Mutating a helical minibinder against a LytTR-type domain

The surface that this binder covers is made of short strands, their adjoining loops and the start of a helix, with an exposed leucine among small polar residues and several arginines. It belongs to an HTH LytTR-type domain-containing protein from Paenibacillus. All structures and binding effects described here are computed, and none has been measured.

Target sequence: MNVVMAEKDVFEGFEPVKDAFFFRTGSHGLVSFYGRNYTKKKRMSVEELNSLVTHPSFVRVSLQCYVNTSKIAATENHLIYFRDKISYPLTLSVSRRQEQKVKKLLAN

Starting binder, 94 residues: MLKRFAAQVKAVAESKEPYFEKRRLARSIRDRYLQEIRERRAAVLAAAGQMSEAAVRDALENLQDMENNINEFFVNMVQEMYEDYQQELARQNQ

Computed backbone of the complex, before any changes:
Amino acid sequence: MNVVMAEKDVFEGFEPVKDAFFFRTGSHGLVSFYGRNYTKKKRMSVEELNSLVTHPSFVRVSLQCYVNTSKIAATENHLIYFRDKISYPLTLSVSRRQEQKVKKLLAN
Amino acid sequence: MLKRFAAQVKAVAESKEPYFEKRRLARSIRDRYLQEIRERRAAVLAAAGQMSEAAVRDALENLQDMENNINEFFVNMVQEMYEDYQQELARQNQ
């Protein structure tokens, strides 16, 4: 809803649960989504933000950072590796405790 | 602690203060919470003889994780405030 014109065109096909690897929350409803080959920012309503941060596909790994569990390929050495067929995989650094939390979620 | 810290910094970021005042206030909040973490770390070490080694290790790791969260949040929020400030400065100079 609060997207500039160029950002609006990209966001029309963007579905966080389907497309985003992880996101970070800021102030004034700002959310930065990290997907394959790009970063997208969107200002979300309170309702949209609440729906996003409580979505079962996302696990919180820090005060601001939520990781899409459906996109995780592996965890190792305080890193989360994402499913990506590009030759250099995207990773996210996490604490040992958060790595264990993610491992437990993936194992059920 | 972490939720209260984040709420206080977010309130600063959302206030009508000038950027440099917002940065100063956010840093002050961060420093207060980092001091509390230092005090808790000292308390764990002082009580270590009355705790198992695993309990001490877990407590110290938790405090380190909290400190890392606080510093990461601070850096990211100040960067967001800086970007907002730069955008406003550019609008004023047009």
């Amino acid at each position: 809803m609060n997207v500039v014109m160029a950002e609006k065109d990209v966001f029309e096909g963007f579905e966080p649960v389907k497309d985003a690897f992880f996101f970070r929350t800021g102030s004034h409803g700002l959310v930065s989504f990290y997907g394959r080959n790009y970063t997208k920012k969107k200002r979300m309503s309170v309702e949209e933000l609440n729906s996003l941060v409580t979505h079962p596909s996302f696990v919180r790994v820090s005060l601001q950072c939520y990781v899409n569990t459906s996109k995780i390929a592996a965890t190792e050495n305080h890193l989360i590796y994402f499913r990506d067929k590009i030759s250099y995989p995207l990773t996210l650094s996490v604490s040992r405790r958060q790595e264990q939390k993610v491992k437990k979620l993936l194992a059920n | 602690m972490l939720k209260r810290f984040a709420a206080q910094v977010k309130a600063v970021a959302e206030s009508k203060e000038p950027y440099f005042e917002k940065r100063r206030l956010a840093r002050s909040i961060r420093d207060r919470y980092l001091q509390e973490i230092r005090e808790r770390r000292a308390a764990v070490l002082a009580a270590a003889g009355q705790m198992s080694e695993a309990a001490v290790r877990d407590a110290l790791e938790n405090l380190q994780d909290m400190e890392n969260n606080i510093n990461e949040f601070f850096v990211n929020m100040v960067q967001e405030m800086y970007e907002d400030y730069q955008q406003e400065l550019a609008r004023q100079n047009q």

The binder engages the target with its first and third helices. Its Leu2, Phe5, Asn69 and Phe73 gather around target Leu63, while its Glu14 and Glu80 hydrogen-bond to target His28 and Ser27, respectively. Acidic side chains along the third helix pair with the target's basic residues.

The first variant changes Glu61 to Tyr in the third helix. Predicted affinity stands below that of the starting design. The glutamate forms a salt bridge with target Arg96, which a neutral tyrosine cannot reproduce. The variant has no reliable bound structure, so blaming the lost charge is an inference.

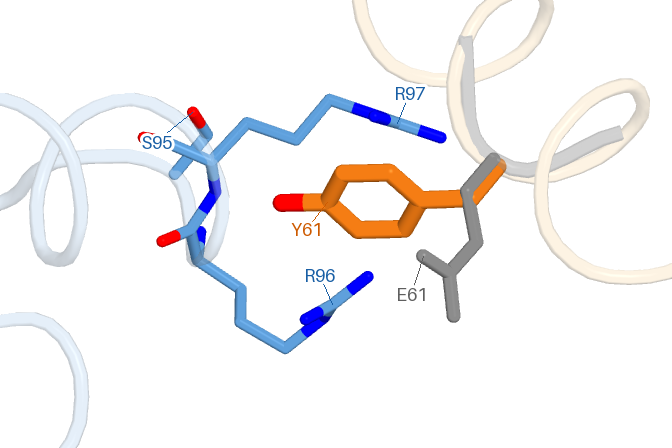
Glu61 to Tyr is overlaid on the earlier pose near target Ser95, Arg96 and Arg97, with the old side chain gray, the new one orange and target residues blue. Throughout, dashed lines are the polar contacts of just the one model drawn; the text counts only contacts that most of the models share.

Mutating Glu61 to Ala decreases the binder's predicted affinity. Its placement is again uncertain, but a small side chain and a large one both fall short, which suggests that the charge facing target Arg96 matters more than size.

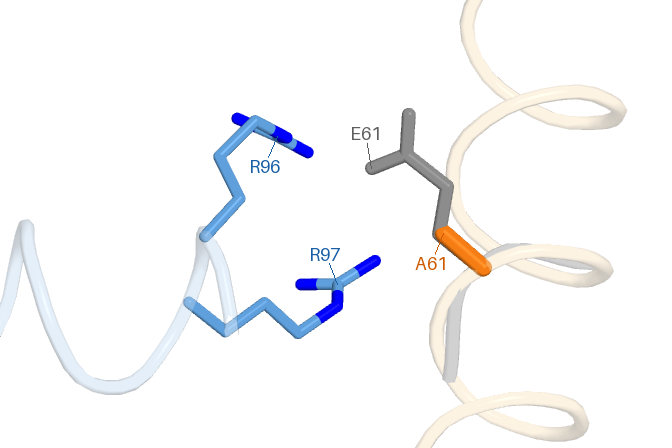
Glu61 to Ala is overlaid on the earlier pose beside target Arg96 and Arg97.

Combining Asn62 to Tyr, Asp84 to Phe and Gln87 to Glu is predicted to disfavor complex formation. Beforehand, Asn62 only grazes target Arg97, Asp84 pairs with target Arg43, and Gln87 makes no lasting contact. Removing the salt bridge is a plausible cost, but the new contacts are unresolved and the three effects cannot be separated.

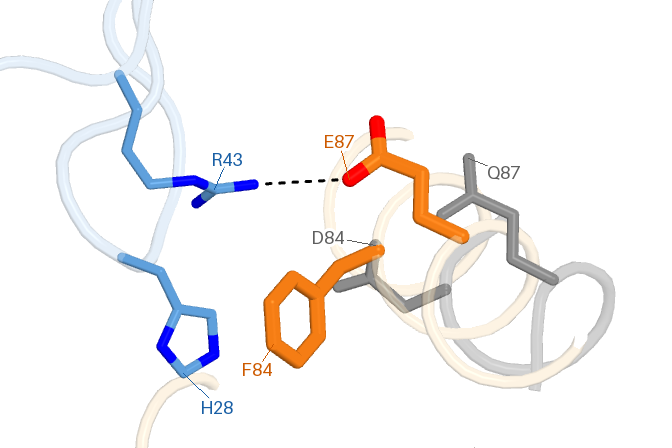
Asp84 to Phe and Gln87 to Glu appear with target His28 and Arg43.

Engineered together into the starting design, Leu2 to Met, Asn69 to Gln and Glu80 to Asp loosen modelled binding. Leu2 and Asn69 originally rest against target Leu63, and Glu80 hydrogen-bonds to target Ser27. Each mutation keeps the general chemistry but alters reach or shape, which may spoil the fit, though no dependable structure shows how.

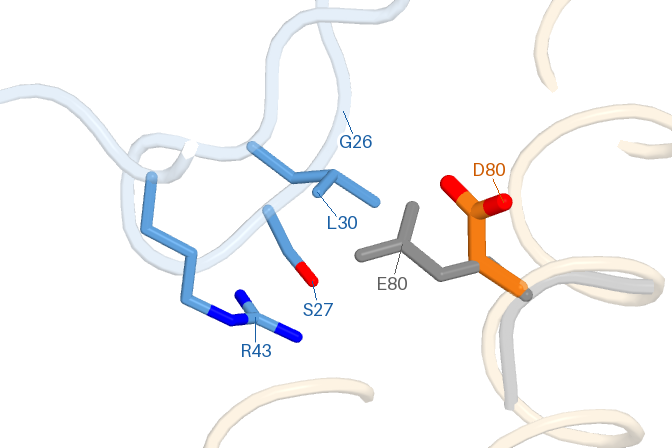
Glu80 to Asp is superimposed on the earlier pose near target Gly26, Ser27, Leu30 and Arg43.

According to the prediction, the Lys10 to Gln variant binds worse than the starting design. This first-helix lysine only brushes target Gly26 and Ser27, and the variant cannot be placed with confidence, so the contacts leave the result unexplained.

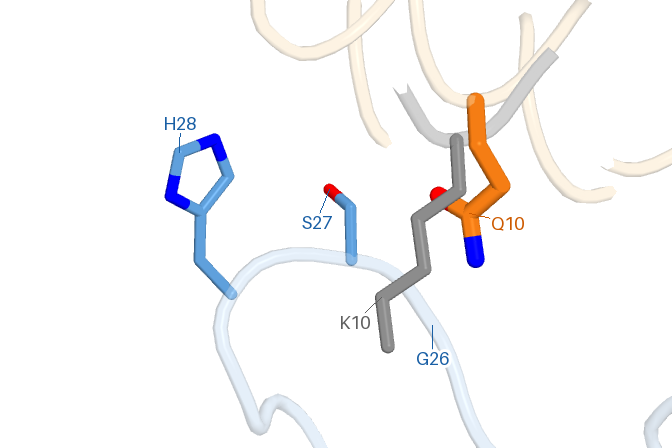
Lys10 to Gln is shown beside target Gly26, Ser27 and His28.

The Phe73 to Leu change seems to hurt predicted binding. The phenyl ring lies against target Leu63 and Gln64 from the middle of the third helix. Leucine is also hydrophobic but offers a smaller surface and may cover them less well, although its own position is uncertain.

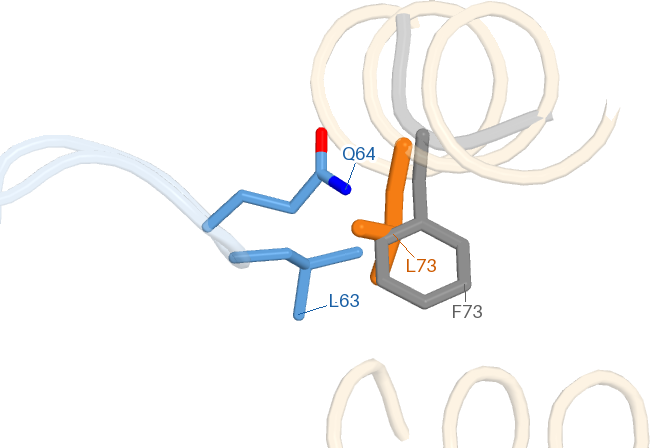
Phe73 to Leu is overlaid on the earlier pose against target Leu63 and Gln64.

After Leu2 to Phe, Asp58 to Ala and Ile70 to Arg, computed affinity stands below that of the starting design. Of the original residues, only Leu2 steadily touches the target, at Leu63. A ring could crowd that contact, or arginine could disturb the binder's own packing, but no trustworthy complex is available to decide.

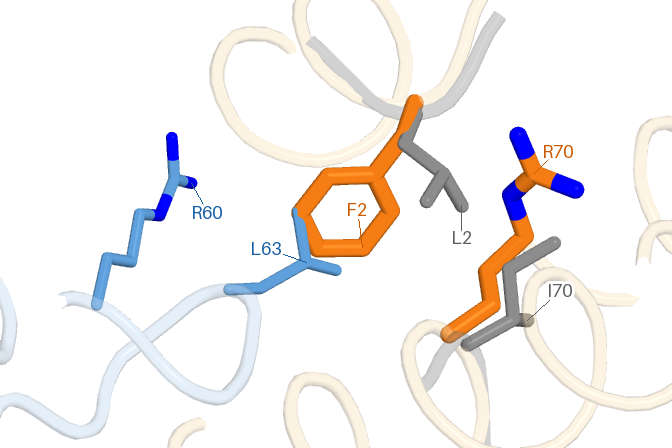
Leu2 to Phe and Ile70 to Arg are superimposed on the earlier pose near target Arg60 and Leu63.

Introducing Asn69 to Leu decreases predicted affinity. The asparagine sits against target Ser62 and Leu63 and hydrogen-bonds to the Leu63 backbone. The variant's binding geometry is unclear, but a leucine side chain cannot make that bond, which probably contributes.

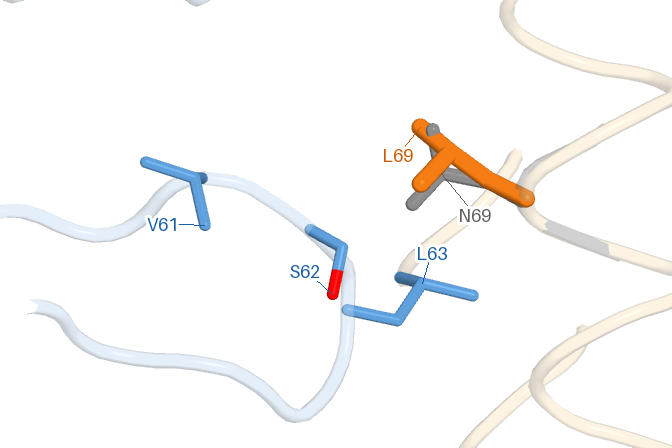
Asn69 to Leu is overlaid on the earlier pose beside target Val61, Ser62 and Leu63.

Glu83 to Gly is expected to disfavor complex formation. It removes the carboxylate that pairs with target Lys41 and puts a flexible residue in the third helix. Either could be costly, and the model settles on no clear arrangement.

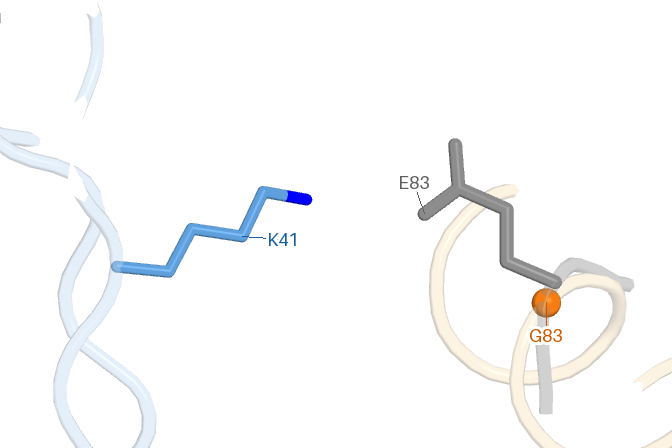
Glu83 to Gly is shown with target Lys41.

Engineered into the starting design, Asn69 to Glu greatly tightens predicted binding. Glutamate keeps the contacts with target Ser62 and Leu63, including the backbone hydrogen bond. Elsewhere, binder Ala6 now meets target Leu63, and binder Asp65 meets target Ser95. A longer, charged hydrogen-bond acceptor may seat the binder better on this basic surface. This variant becomes the best design so far.

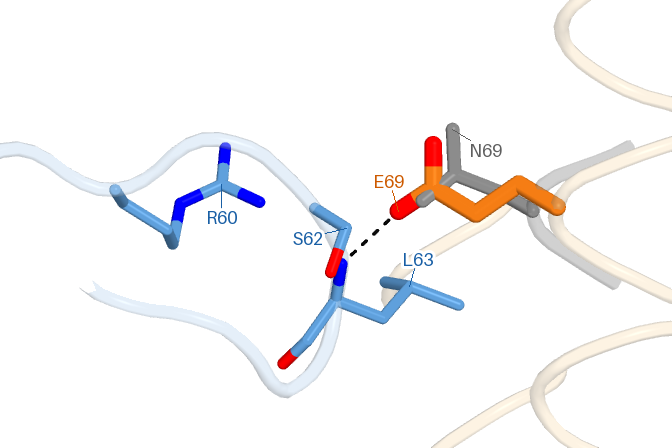
Asn69 to Glu appears with target Arg60, Ser62 and Leu63.

A variant with Glu61 to Gln, Glu69 to Met and Glu72 to Lys is predicted to bind far worse than the best design so far. It removes the carboxylates that engage target Arg96 and the Leu63 backbone, and puts a positive charge where Glu72 skims target Arg24. Poorer charge matching is a reasonable inference, though the bound arrangement is undetermined.

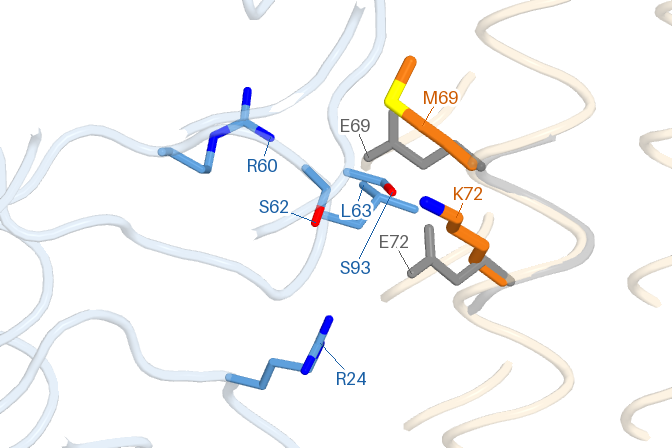
Glu69 to Met and Glu72 to Lys are overlaid on the earlier pose near target Arg24, Arg60, Ser62 and Leu63.

The Lys3 to Asp change seems to help predicted binding. Lysine makes only glancing contact with target Leu63, whereas aspartate forms a salt bridge with target Arg60, so the reversal plausibly turns repulsion into attraction. The backbone of binder Ala13 gains a hydrogen bond to target His28, and binder Met77 meets target Ser27, while binder Glu83 loses its pairing with target Lys41. Asp3 is carried forward alongside Glu69.

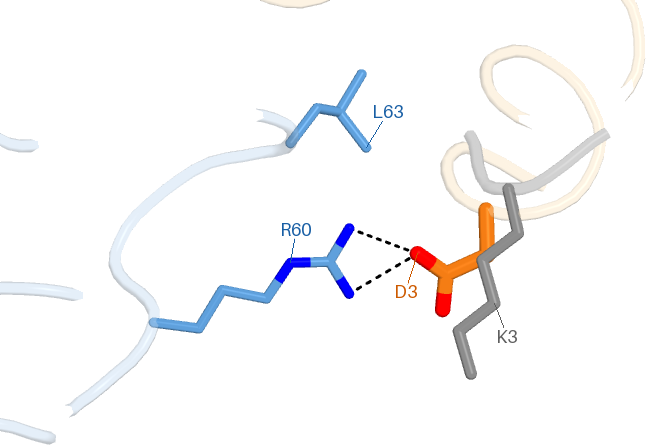
Lys3 to Asp is shown with target Arg60 and Leu63.

After Glu14 to Asp, Glu80 to Asp and Asp84 to Thr, predicted affinity stands far below that of the best design so far. Asp14 still holds target His28 but no longer touches Ser27. Asp80 loses the hydrogen bonds to target Ser27, and Thr84 gives up the salt bridge to target Arg43, although binder Glu83 regains target Lys41. The shortened acids appear to lack reach, but no single mutation can be blamed.

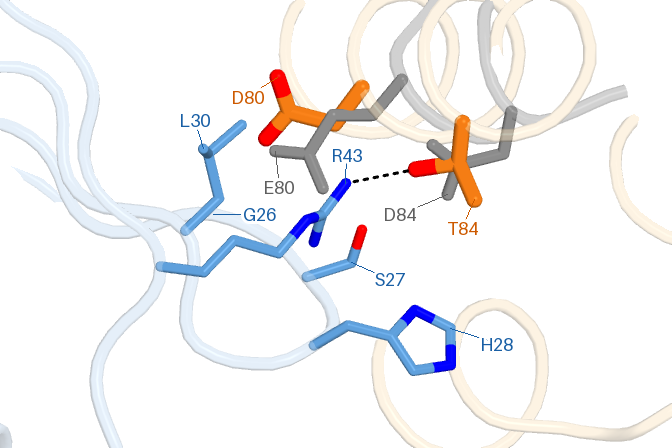
Glu80 to Asp and Asp84 to Thr appear with target Gly26, Ser27, His28, Leu30 and Arg43.

Introducing Glu69 to Tyr sharply decreases computed affinity. No convincing complex emerges, but a bulky, neutral ring probably cannot reproduce the way glutamate fits against target Ser62 and bonds to the Leu63 backbone.

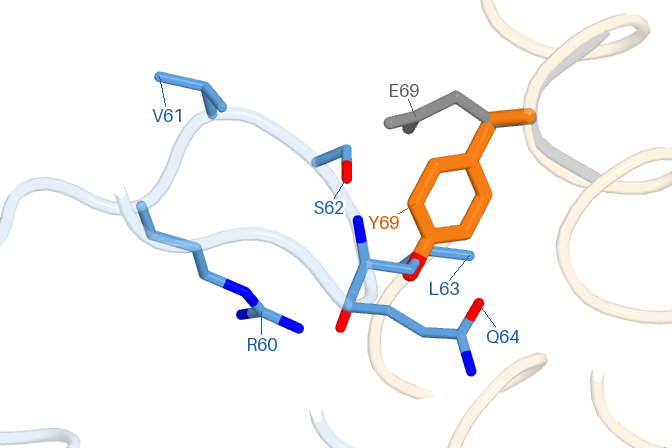
Glu69 to Tyr is superimposed on the earlier pose along target Arg60 through Gln64.

Asp65 to Leu is predicted to strongly disfavor complex formation. Both side chains lie against target Ser95, and binder Glu72 even gains a salt bridge to target Arg24, so the contacts do not explain the loss. Negative charge near target Arg96 and Arg97 may matter even without direct pairing.

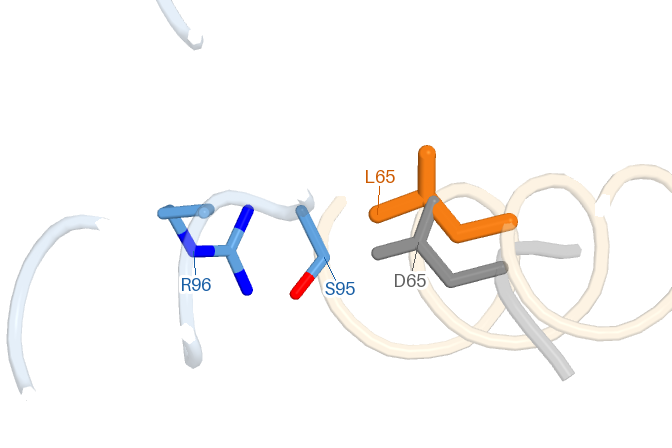
Asp65 to Leu is shown beside target Ser95 and Arg96.

Engineered into the best design so far, Phe5 to Tyr, Glu14 to Leu and Asp58 to Tyr greatly loosen modelled binding. Tyr5 keeps the contact with target Leu63. Leu14 touches target His28 but loses both the hydrogen bond to its backbone and the Ser27 contact. Asp58, which by now forms a salt bridge with target Arg96, gives way to a ring that merely rests there. Binder Ala13, Glu80 and Asp84 also lose their links to target His28, Leu30 and Arg43, respectively. The polar losses together may account for the drop.

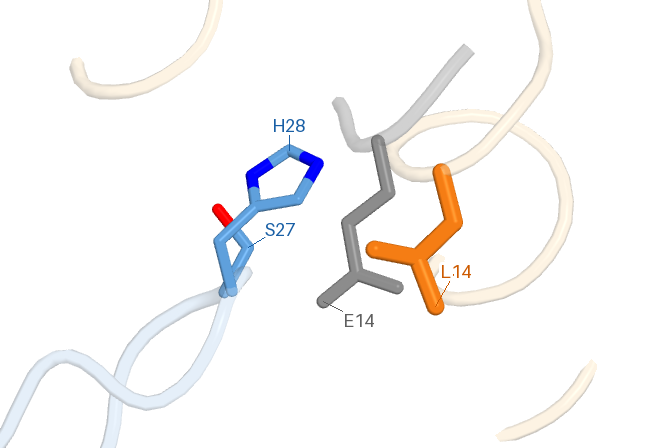
Glu14 to Leu appears with target Ser27 and His28.

According to the prediction, the Glu69 to Asp variant binds worse than the best design so far. Aspartate keeps the charge but is one methylene shorter, and it scarcely reaches target Leu63, losing the backbone hydrogen bond and the Ser62 contact. Taken with the other substitutions here, this suggests that both length and charge count.

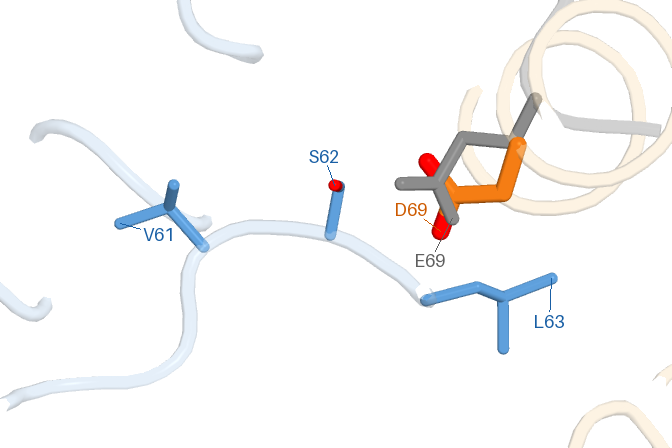
Glu69 to Asp is shown beside target Val61, Ser62 and Leu63.

The combination of Arg4 to Gln, Ala13 to Val and Asn62 to Tyr seems to help predicted binding. Position 4 makes no lasting contact in either form, and Val13 loses the backbone hydrogen bond to target His28. Tyr62 lies against target Arg97, which asparagine only grazes, and aromatic rings generally suit arginine's flat, charged group. Binder Lys10 gains a hydrogen bond to the target Gly26 backbone, while binder Met77, Glu80 and Asp84 let go of target Ser27, Leu30 and Arg43, respectively. Tyr62 also occurs in an earlier, poorer variant and is never tested alone, so the credit belongs to the set. All three are carried forward.

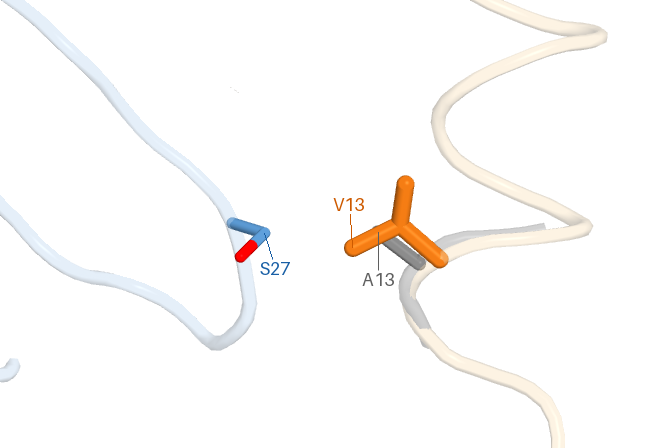
Ala13 to Val is shown with target Ser27.

After Glu14 to Leu, Tyr62 to Phe and Phe73 to Tyr, predicted affinity stands far below that of the best design so far. Phe62 still meets target Arg97, and Tyr73 still meets target Leu63 and Gln64. Leu14 again loses target Ser27 and the His28 backbone bond, while binder Lys10 loses its bond to target Gly26 and binder Glu69 its packing against target Leu63. Leu14 is a suspect, but the altered rings may contribute.

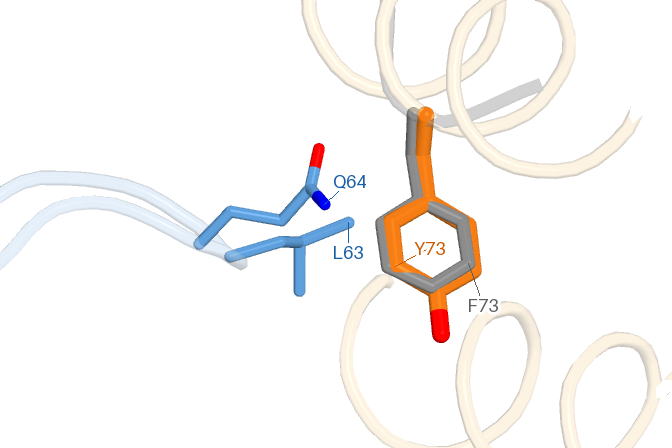
Phe73 to Tyr appears with target Leu63 and Gln64.

The best design overall carries Lys3 to Asp, Arg4 to Gln, Ala13 to Val, Asn62 to Tyr and Asn69 to Glu. It is predicted to bind far better than the starting design, and its interface is modelled with confidence.

Final sequence: MLDQFAAQVKAVVESKEPYFEKRRLARSIRDRYLQEIRERRAAVLAAAGQMSEAAVRDALEYLQDMENEINEFFVNMVQEMYEDYQQELARQNQ

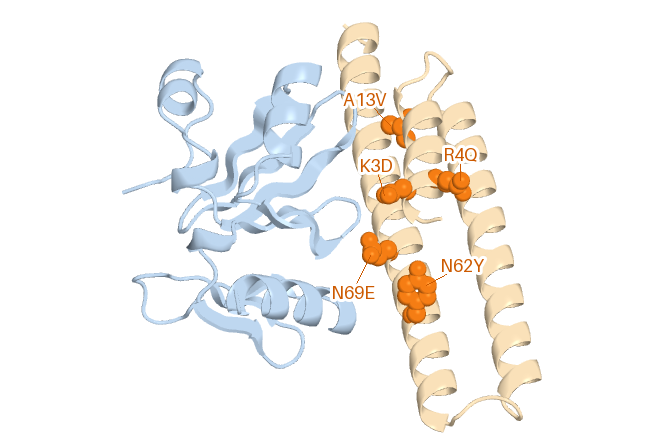
The final complex shows the target in pale blue and the binder in pale orange, with side chains that differ from the start as orange spheres.

The predictions favor a binder that surrounds target Leu63 with nonpolar side chains, here Leu2, Ala6 and Phe73, and reaches its backbone with a glutamate at position 69. Long polar side chains, Lys10, Glu80 and Glu14, hydrogen-bond to target Gly26, Ser27 and His28, respectively, while binder Asn76 bonds to target Gln64. Acids answer the target's arginines, with Asp3 facing Arg60, Asp58 and Glu61 facing Arg96, and Glu72 facing Arg24. Aspartate is preferred to leucine at position 65, and Tyr62 covers target Arg97 in a design that also carries Gln4 and Val13. The predictions weigh against trading interface acids for hydrophobic residues, replacing Phe73 with leucine and shortening Glu69, and, on the evidence of combined mutations only, against shortening Glu14 and Glu80.